Designing a nanobody against an ABM domain-containing protein

A surface that mixes positive charge with nonpolar patches poses a double problem: a binder has to bury carbon while compensating the charges and backbone groups that it takes away from water. The site considered here, on an ABM domain-containing protein from Bacteroidota, was of this kind, with arginines and lysines lying among aromatic and small aliphatic residues across helices, strands and a loop.

Target sequence: MFVRIVKMSFEPSKIDIFLKNFNNSKEKIRNTSGCRLLELYRDKNEPSIFFTYSYWESERDLENYRNSDLFKSVWAKTKVLFNDKPVAWSVDKVDSLP

Starting nanobody (VHH) sequence: QVQLQESGGGLVQAGGSLRLSCTTSGFLSENDYISWFRQAPGEEREFVGEIIVGFDFTRYADSVKGRFTISRDNAKNTFYLQMNSLKTEDTAVYYCARGGWRTTSPDDTREYSPWGQGTQVTVSS

Modelled complex:
């Protein structure tokens, strides 16, 4: 199991559109095979910046999701709202303290 | 050890179309950019547009927006610049270049490495 982090930055006037779109798709994404967690974060200082934080059982599961019609639809609606480039990381959990 | 090579340049009449290719070899990170630049004689390289390798996210200079489109052929590691409604002021050598994920100024040529060798596009009236 690994962590997928995606940073997104939106036009300020488009943030409400993004939040509505995310709210409509979040459960479908969370119920995708291999997805174990889905969280949305917003930067405290730059409110146009958001992060998705998700757990995936395998890299294959994430790749299957990213090739799915669900992902293609969600991404097409999301990317037109950006004011800057997206960035993503796939990372292993090295340590965890509850 | 990424290498880039442009192709598809040539002579075209104003109002015409041309598609450039940027063929890549070696490993590209999903967060990397492939960006197109152009340079007319005596001018500095001008940003044309970009695509993020692992994402279907594109951005264009205002001078080409609506006329030029960047796309990717996933099966062949090739990126395309489709140029429509060409104008004489589009005449230039066109380059593709790779930028890392930390690139913050798309028009800053110092943030790109490597560069292709360039392909000439000439738009006649």
């Amino acid at each position: 199991m690994f962590v997928r982090i995606v940073k997104m930055s939106f036009e300020p006037s488009k943030i409400d559109i993004f939040l509505k779109n995310f709210n409509n798709s979040k459960e479908k994404i969370r119920n995708t095979s291999g997805c174990r967690l889905l969280e949305l974060y917003r930067d405290k200082n730059e409110p146009s910046i958001f992060f998705t934080y998700s757990y995936w059982e395998s890299e294959r599961d994430l790749e299957n999701y990213r090739n799915s019609d669900l992902f293609k639809s969600v991404w097409a609606k999301t990317k037109v709202l950006f004011n800057d480039k997206p960035v993503a990381w796939s990372v292993d959990k090295v340590d965890s303290l509850p | 050890q990424v290498q880039l090579q442009e192709s598809g340049g040539g002579l075209v009449q104003a109002g015409g179309s041309l598609r450039l290719s940027c063929t890549t070899s070696g490993f590209l990170s999903e967060n990397d950019y492939i960006s197109w630049f152009r340079q007319a004689p005596g001018e500095e390289r001008e940003f044309v547009g970009e695509i993020i390798v692992g994402f279907d996210f594109t951005r264009y200079a205002d001078s080409v927006k609506g006329r030029f489109t960047i796309s990717r052929d996933n099966a062949k590691n090739t990126f395309y610049l489709q140029m429509n409604s060409l104008k004489t002021e589009d005449t230039a050598v066109y380059y593709c270049a790779r930028g890392g994920w930390r690139t913050t100024s798309p028009d800053d040529t110092r943030e790109y490495s490597p560069w292709g060798q360039g392909t000439q596009v000439t738009v006649s009236s």

All structures were predicted, and every effect described was computed from the modelled interface rather than measured. Numbering runs sequentially along each chain and follows no antibody scheme, and residues belong to the binder unless assigned to the target. Each design was made from, and compared with, the best one so far, called the reference. At first this was the starting nanobody.

1. N31V changed a CDR1 asparagine that rested against target V87 and hydrogen-bonded to the backbone of target A88. Against the target, the variant was predicted to perform far worse than the reference. No reliable binding geometry emerged. Valine has no polar side-chain group, so the loss of the bond to the target strand may have contributed.

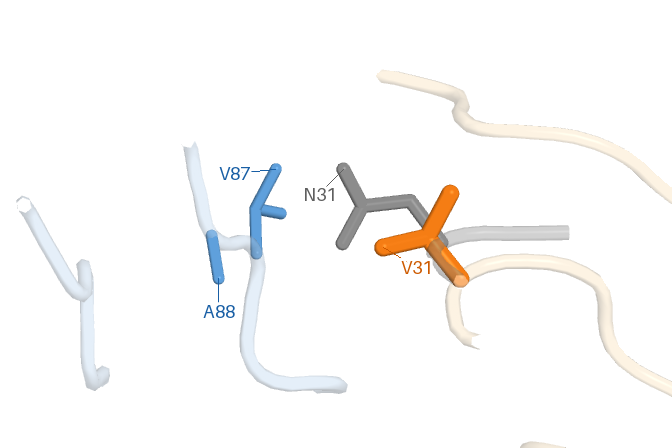
N31V beside target V87 and A88, with the old side chain gray, the new one orange and target residues blue, as in all close-ups. Each close-up shows one of several predicted models, with close polar atoms joined by dashes; the discussion ignores those that don't recur across predictions.

2. E30N replaced the CDR1 glutamate that formed a salt bridge with target R4. With this substitution, recognition of the target was expected to deteriorate sharply. The nanobody could not be placed with confidence. Asparagine is shorter and neutral, and probably could not stand in for a carboxylate paired with arginine.

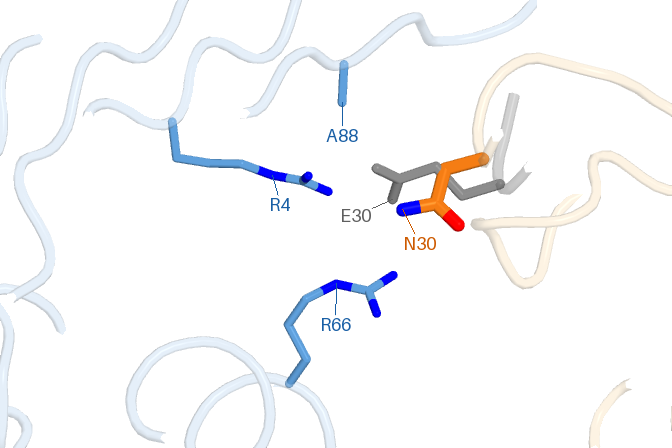
E30N with target R4, R66 and A88.

3. D56Y altered a CDR2 aspartate that held target K79, a helix residue, through a salt bridge and a backbone hydrogen bond. Modelled with the target, the variant was seemingly a weaker binder. Its position was too uncertain for contacts to be assigned, but removing the lysine's negative partner was a plausible cause.

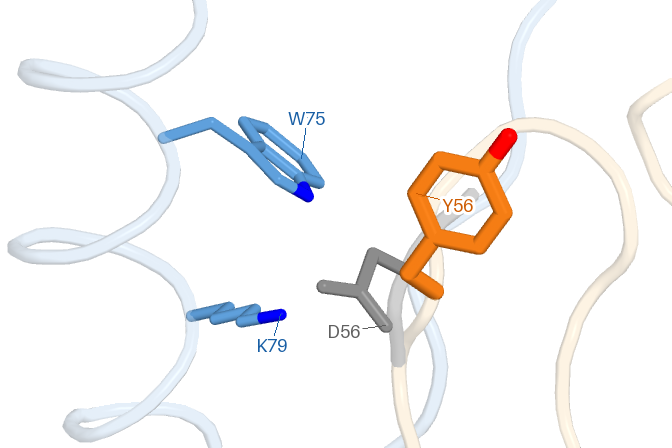
D56Y with target W75 and K79.

4. T103V exchanged a hydroxyl for a methyl group at a CDR3 residue whose backbone hydrogen-bonded to target K85. The variant was predicted to perform on par with the reference, which was retained. Valine made the same bond, as would be expected of an interaction supplied by the main chain.

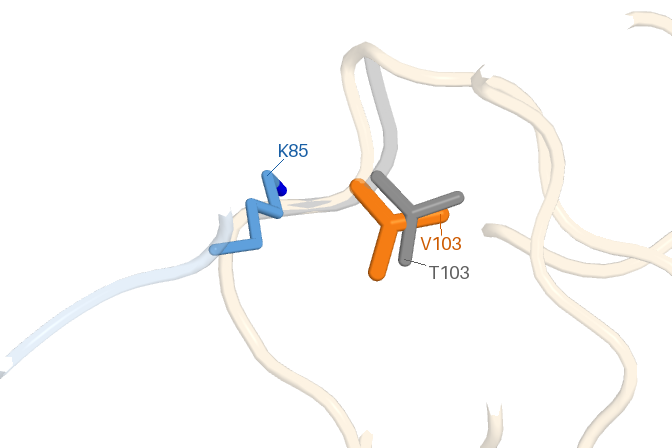
T103V with target K85.

5. F55H replaced the CDR2 phenylalanine that nestled against target W75, P86 and A88. With histidine there, recognition was expected to continue essentially unaltered, and the substitution was not kept. H55 packed only against target P86 but made a backbone hydrogen bond to target W75, which may have offset the reduced nonpolar contact.

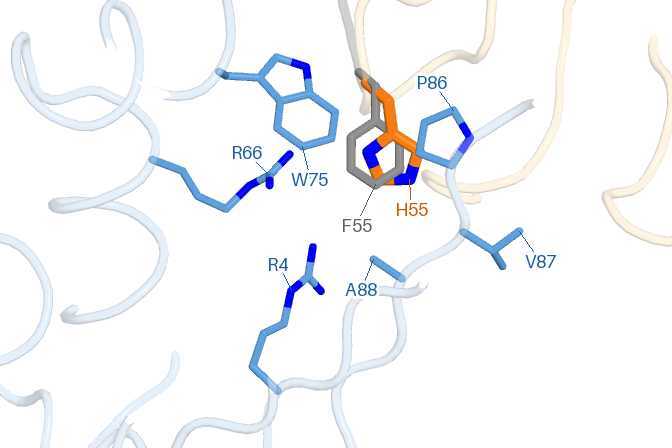
F55H amid target R4, R66, W75, P86, V87 and A88.

6. Y33L changed a CDR1 tyrosine that lay against K85 in the target's loop. In the modelled complex the variant appeared to be a stronger binder, and it became the reference. L33 still touched target K85, and D56 gained a backbone hydrogen bond to target W75. Leucine suits the hydrocarbon stem of a lysine, and its smaller size may have let CDR2 settle differently.

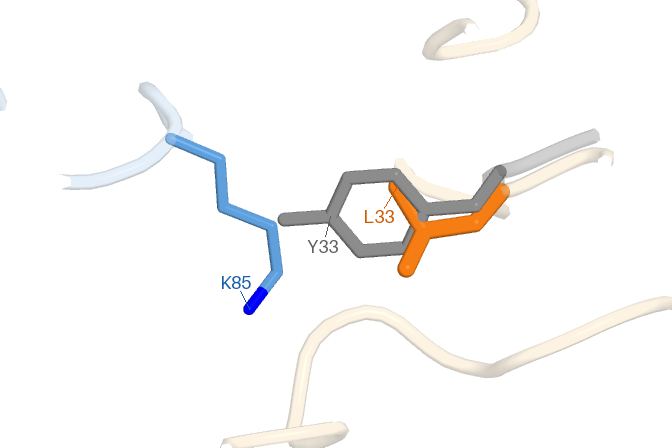
Y33L with target K85.

7. R110S, made on the Y33L reference, removed a CDR3 arginine that had no persistent contact with the target. The variant was predicted to perform about as well as the reference and was not carried forward. Serine likewise stayed out of the interface. I52 lost its contact with target K85, at no evident cost.

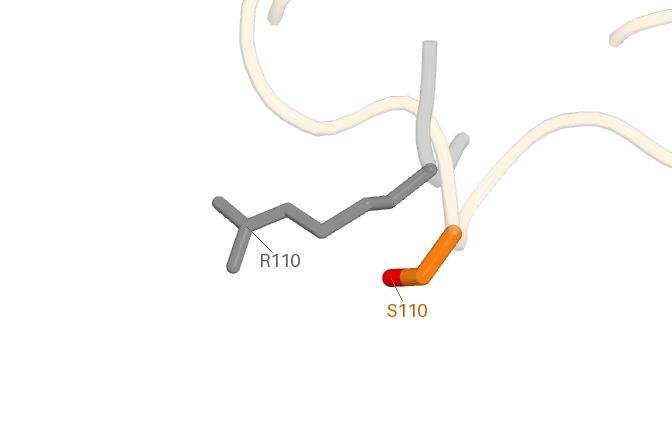
R110S, with no target residue near enough to be drawn.

8. E111G removed the side chain of the neighbouring CDR3 glutamate, which also lacked a regular partner on the target. Recognition was expected to remain much the same, and the reference stood. Glycine made no lasting contact either, suggesting that this charge mattered little to the interface.

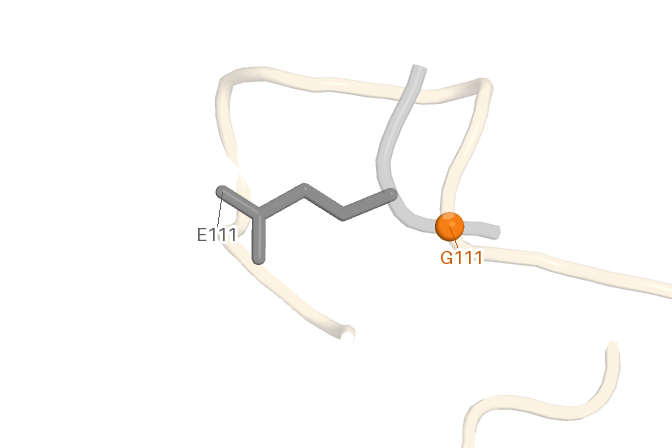
E111G, with no target residue close enough to appear.

9. N31S shortened the asparagine that touched target V87 and bonded to the backbone of target A88. Modelled in complex, the variant was seemingly a much weaker binder. Serine kept the hydrogen bond but lost the packing against target V87, while E30 gained a salt bridge with target R66. A hydrogen bond alone thus appeared insufficient. Taken with N31V, this suggested that the position needed asparagine's reach as well as its polarity.

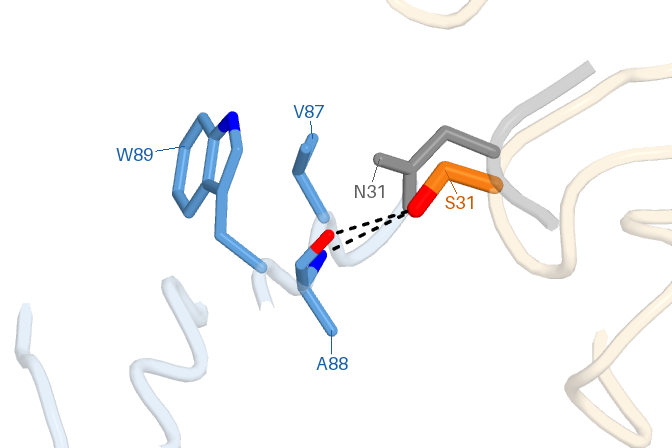
N31S with target V87, A88 and W89.

10. I52V trimmed a carbon from a CDR2 isoleucine that lay against target K85 and P86. Against the target, the variant was predicted to perform better, and Y33L+I52V became the reference. V52 touched only target K85. E30 gained a salt bridge with target R66, and the backbone hydrogen bond to target W75 passed from D56 to F55. The smaller residue may have allowed the loop to seat more favorably, despite making less direct contact.

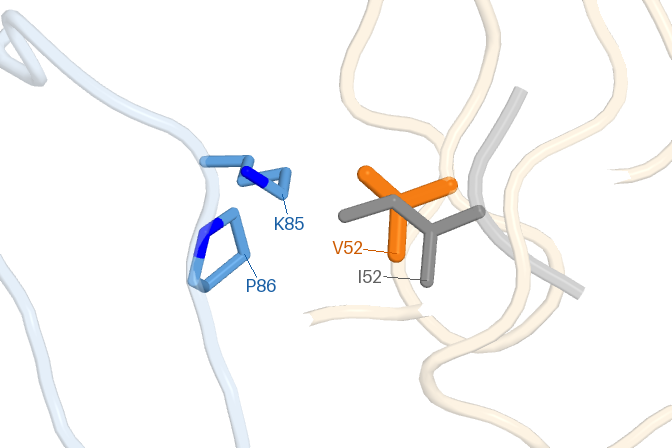
I52V with target K85 and P86.

11. R110S was next made on Y33L+I52V, where the arginine again had no stable target partner. With this substitution, recognition was expected to continue about unchanged, so the reference was retained. S110 did not engage the target. The bridge between E30 and target R66 disappeared, which suggested that it contributed little.

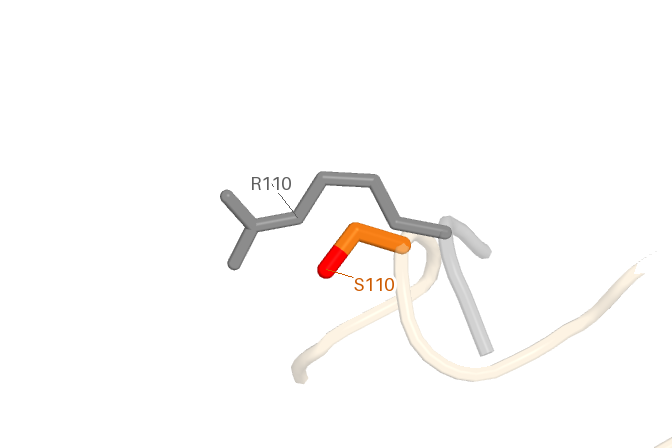
R110S in the Y33L+I52V background, with no target residue within drawing range.

12. F55W enlarged the ring that contacted target W75, P86 and A88, at a residue whose backbone now also bonded to target W75. The modelled variant was seemingly a weaker binder. Tryptophan preserved all of these interactions and also reached target V6 and R66, so the contacts did not explain the result. The larger ring may have been awkward to accommodate.

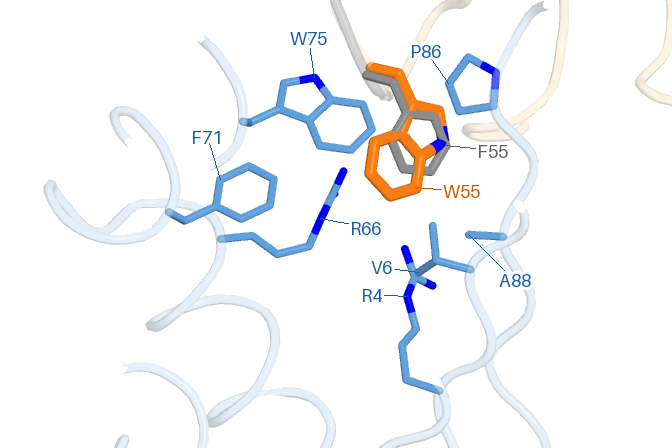
F55W amid target R4, V6, R66, F71, W75, P86 and A88.

13. E30Y put an aromatic ring in place of the glutamate that paired with target R4 and R66. The variant was predicted to perform far worse than the reference. Tyrosine lay against target A88 and W89 and hydrogen-bonded to the backbone of target S90. F55 picked up target V87, and the backbone bond to target W75 returned from F55 to D56. As with E30N, the lost negative charge was the likely cause, and the new contacts apparently could not compensate.

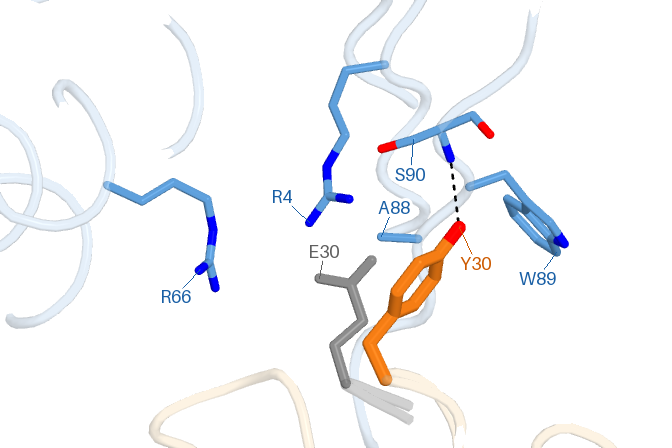
E30Y with target R4, R66, A88, W89 and S90.

14. G54Y added a side chain to a CDR2 glycine whose backbone hydrogen-bonded to target R66. With tyrosine there, recognition was expected to deteriorate. Y54 kept the bond and packed against the same arginine, F55 gained contact with target V87, and E30 lost its bridge to target R66. Since that bridge had seemed dispensable in design 11, a need for glycine's small size or backbone freedom was the more plausible explanation.

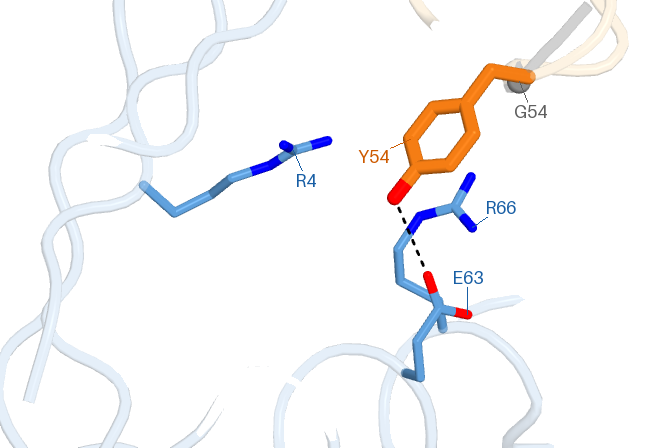
G54Y with target R4, E63 and R66.

15. F55L put an aliphatic side chain in place of the ring lying against target W75, P86 and A88. Modelled with the target, the variant seemed no different as a binder and was not adopted. Leucine kept the backbone bond to target W75 and contacted target P86, V87 and A88, while E30 let go of target R66. Alongside the histidine and tryptophan results, this suggested that moderate size mattered more than aromaticity.

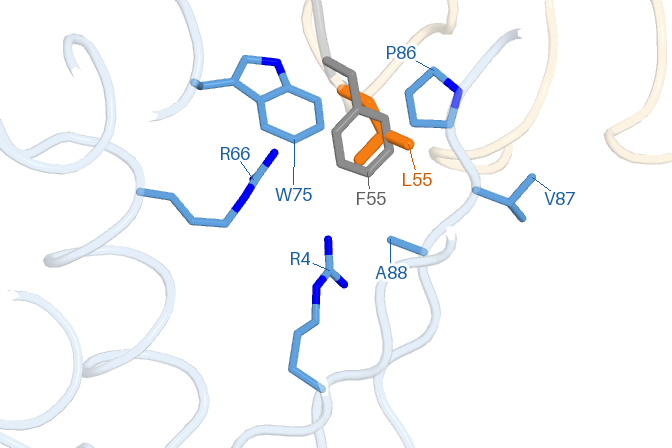
F55L amid target R4, R66, W75, P86, V87 and A88.

16. E111G was made on Y33L+I52V, in which the glutamate still had no consistent target contact. The variant was predicted to perform on par with the reference, which stayed in place. Glycine found no partner, and the bridge from E30 to target R66 was again lost without apparent penalty.

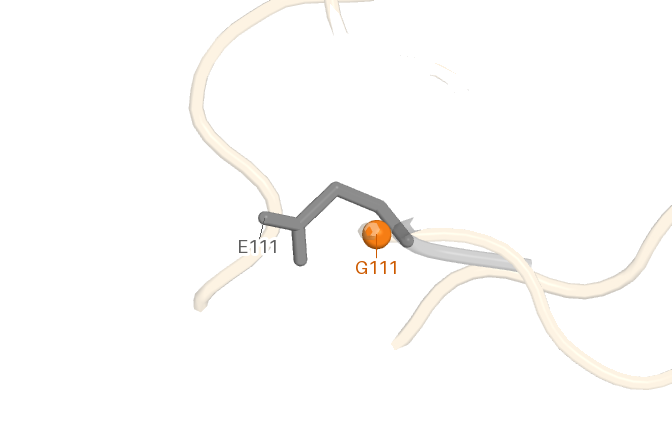
E111G in the Y33L+I52V background, with no target residue near enough to show.

17. F57E introduced a charge at the CDR2 phenylalanine that covered target loop residues F82, D84, K85 and P86. With this substitution, recognition was expected to deteriorate greatly. Glutamate retained contact only with target P86. D56 lost both its salt bridge and its backbone bond to target K79, and E30 its bridge to target R66. The ring probably both buried the target loop and held its neighbour in position, roles that a carboxylate could not fill even near lysines.

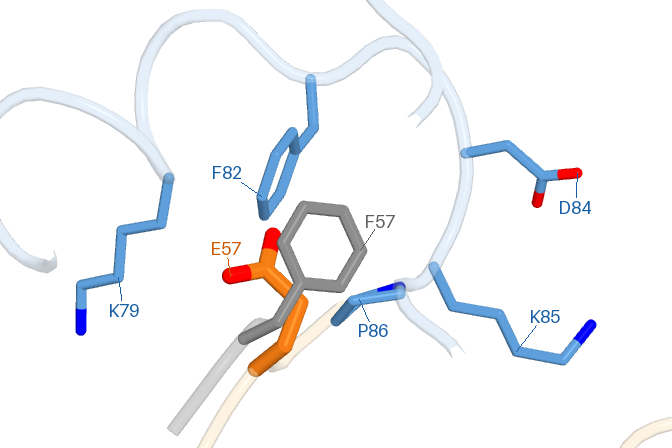
F57E with target K79, F82, D84, K85 and P86.

18. N31Y placed tyrosine where asparagine met target V87 and the backbone of target A88. When modelled, the variant was seemingly a far weaker binder. No trustworthy arrangement of the complex was obtained. The ring was perhaps too large to sit against the strand, consistent with a position that required a particular size and hydrogen-bonding geometry.

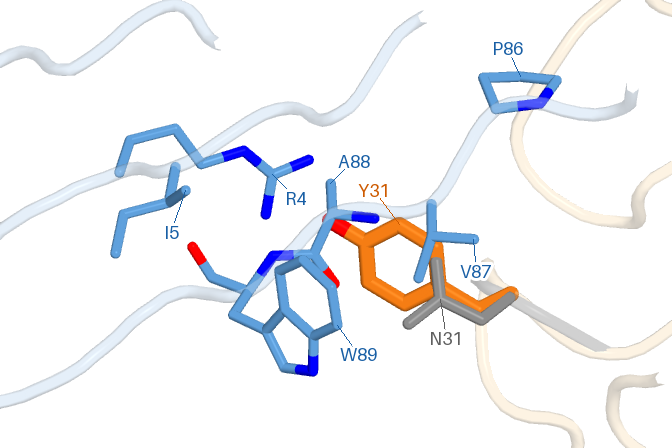
N31Y laid onto the reference's pose, with target R4, I5, P86, V87, A88 and W89.

The best design overall was Y33L+I52V. It had a confidently modelled interface and was predicted to bind far better than the starting nanobody.

Final sequence: QVQLQESGGGLVQAGGSLRLSCTTSGFLSENDLISWFRQAPGEEREFVGEIVVGFDFTRYADSVKGRFTISRDNAKNTFYLQMNSLKTEDTAVYYCARGGWRTTSPDDTREYSPWGQGTQVTVSS

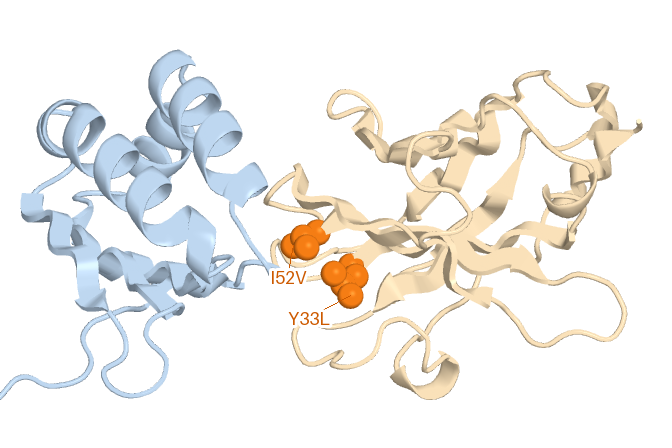
The whole final complex, with the target pale blue, the binder pale orange and the substituted side chains L33 and V52 as orange spheres.

For this target, the predictions favored acidic side chains opposite specific basic ones: E30 against target R4, and D56 against target K79. They also favored asparagine at position 31, where it both packed against and hydrogen-bonded to the target strand, and phenylalanine at position 57 over the target loop. Substitutions at positions 30, 31 and 57 carried the largest predicted penalties.

Around target K85, the preference was for compact aliphatic residues, with leucine ahead of tyrosine at position 33 and valine ahead of isoleucine at position 52. Glycine was preferred to tyrosine at position 54, while position 55 accepted phenylalanine, histidine or leucine. Position 103 bonded through its backbone with either threonine or valine, and the substitutions at 110 and 111 made little difference. In the final model, W101 lay against target V87 and W89 and bonded through its backbone to target K85, and R59 formed a salt bridge with target D84, but neither position was varied.

The predictions argued against neutralizing the interface acids, replacing N31, putting an acid at position 57, or adding bulky rings at positions 54 and 55. Extra contacts alone did not signal a better design, and both predicted gains came from making a side chain smaller while the key polar pairings stayed intact.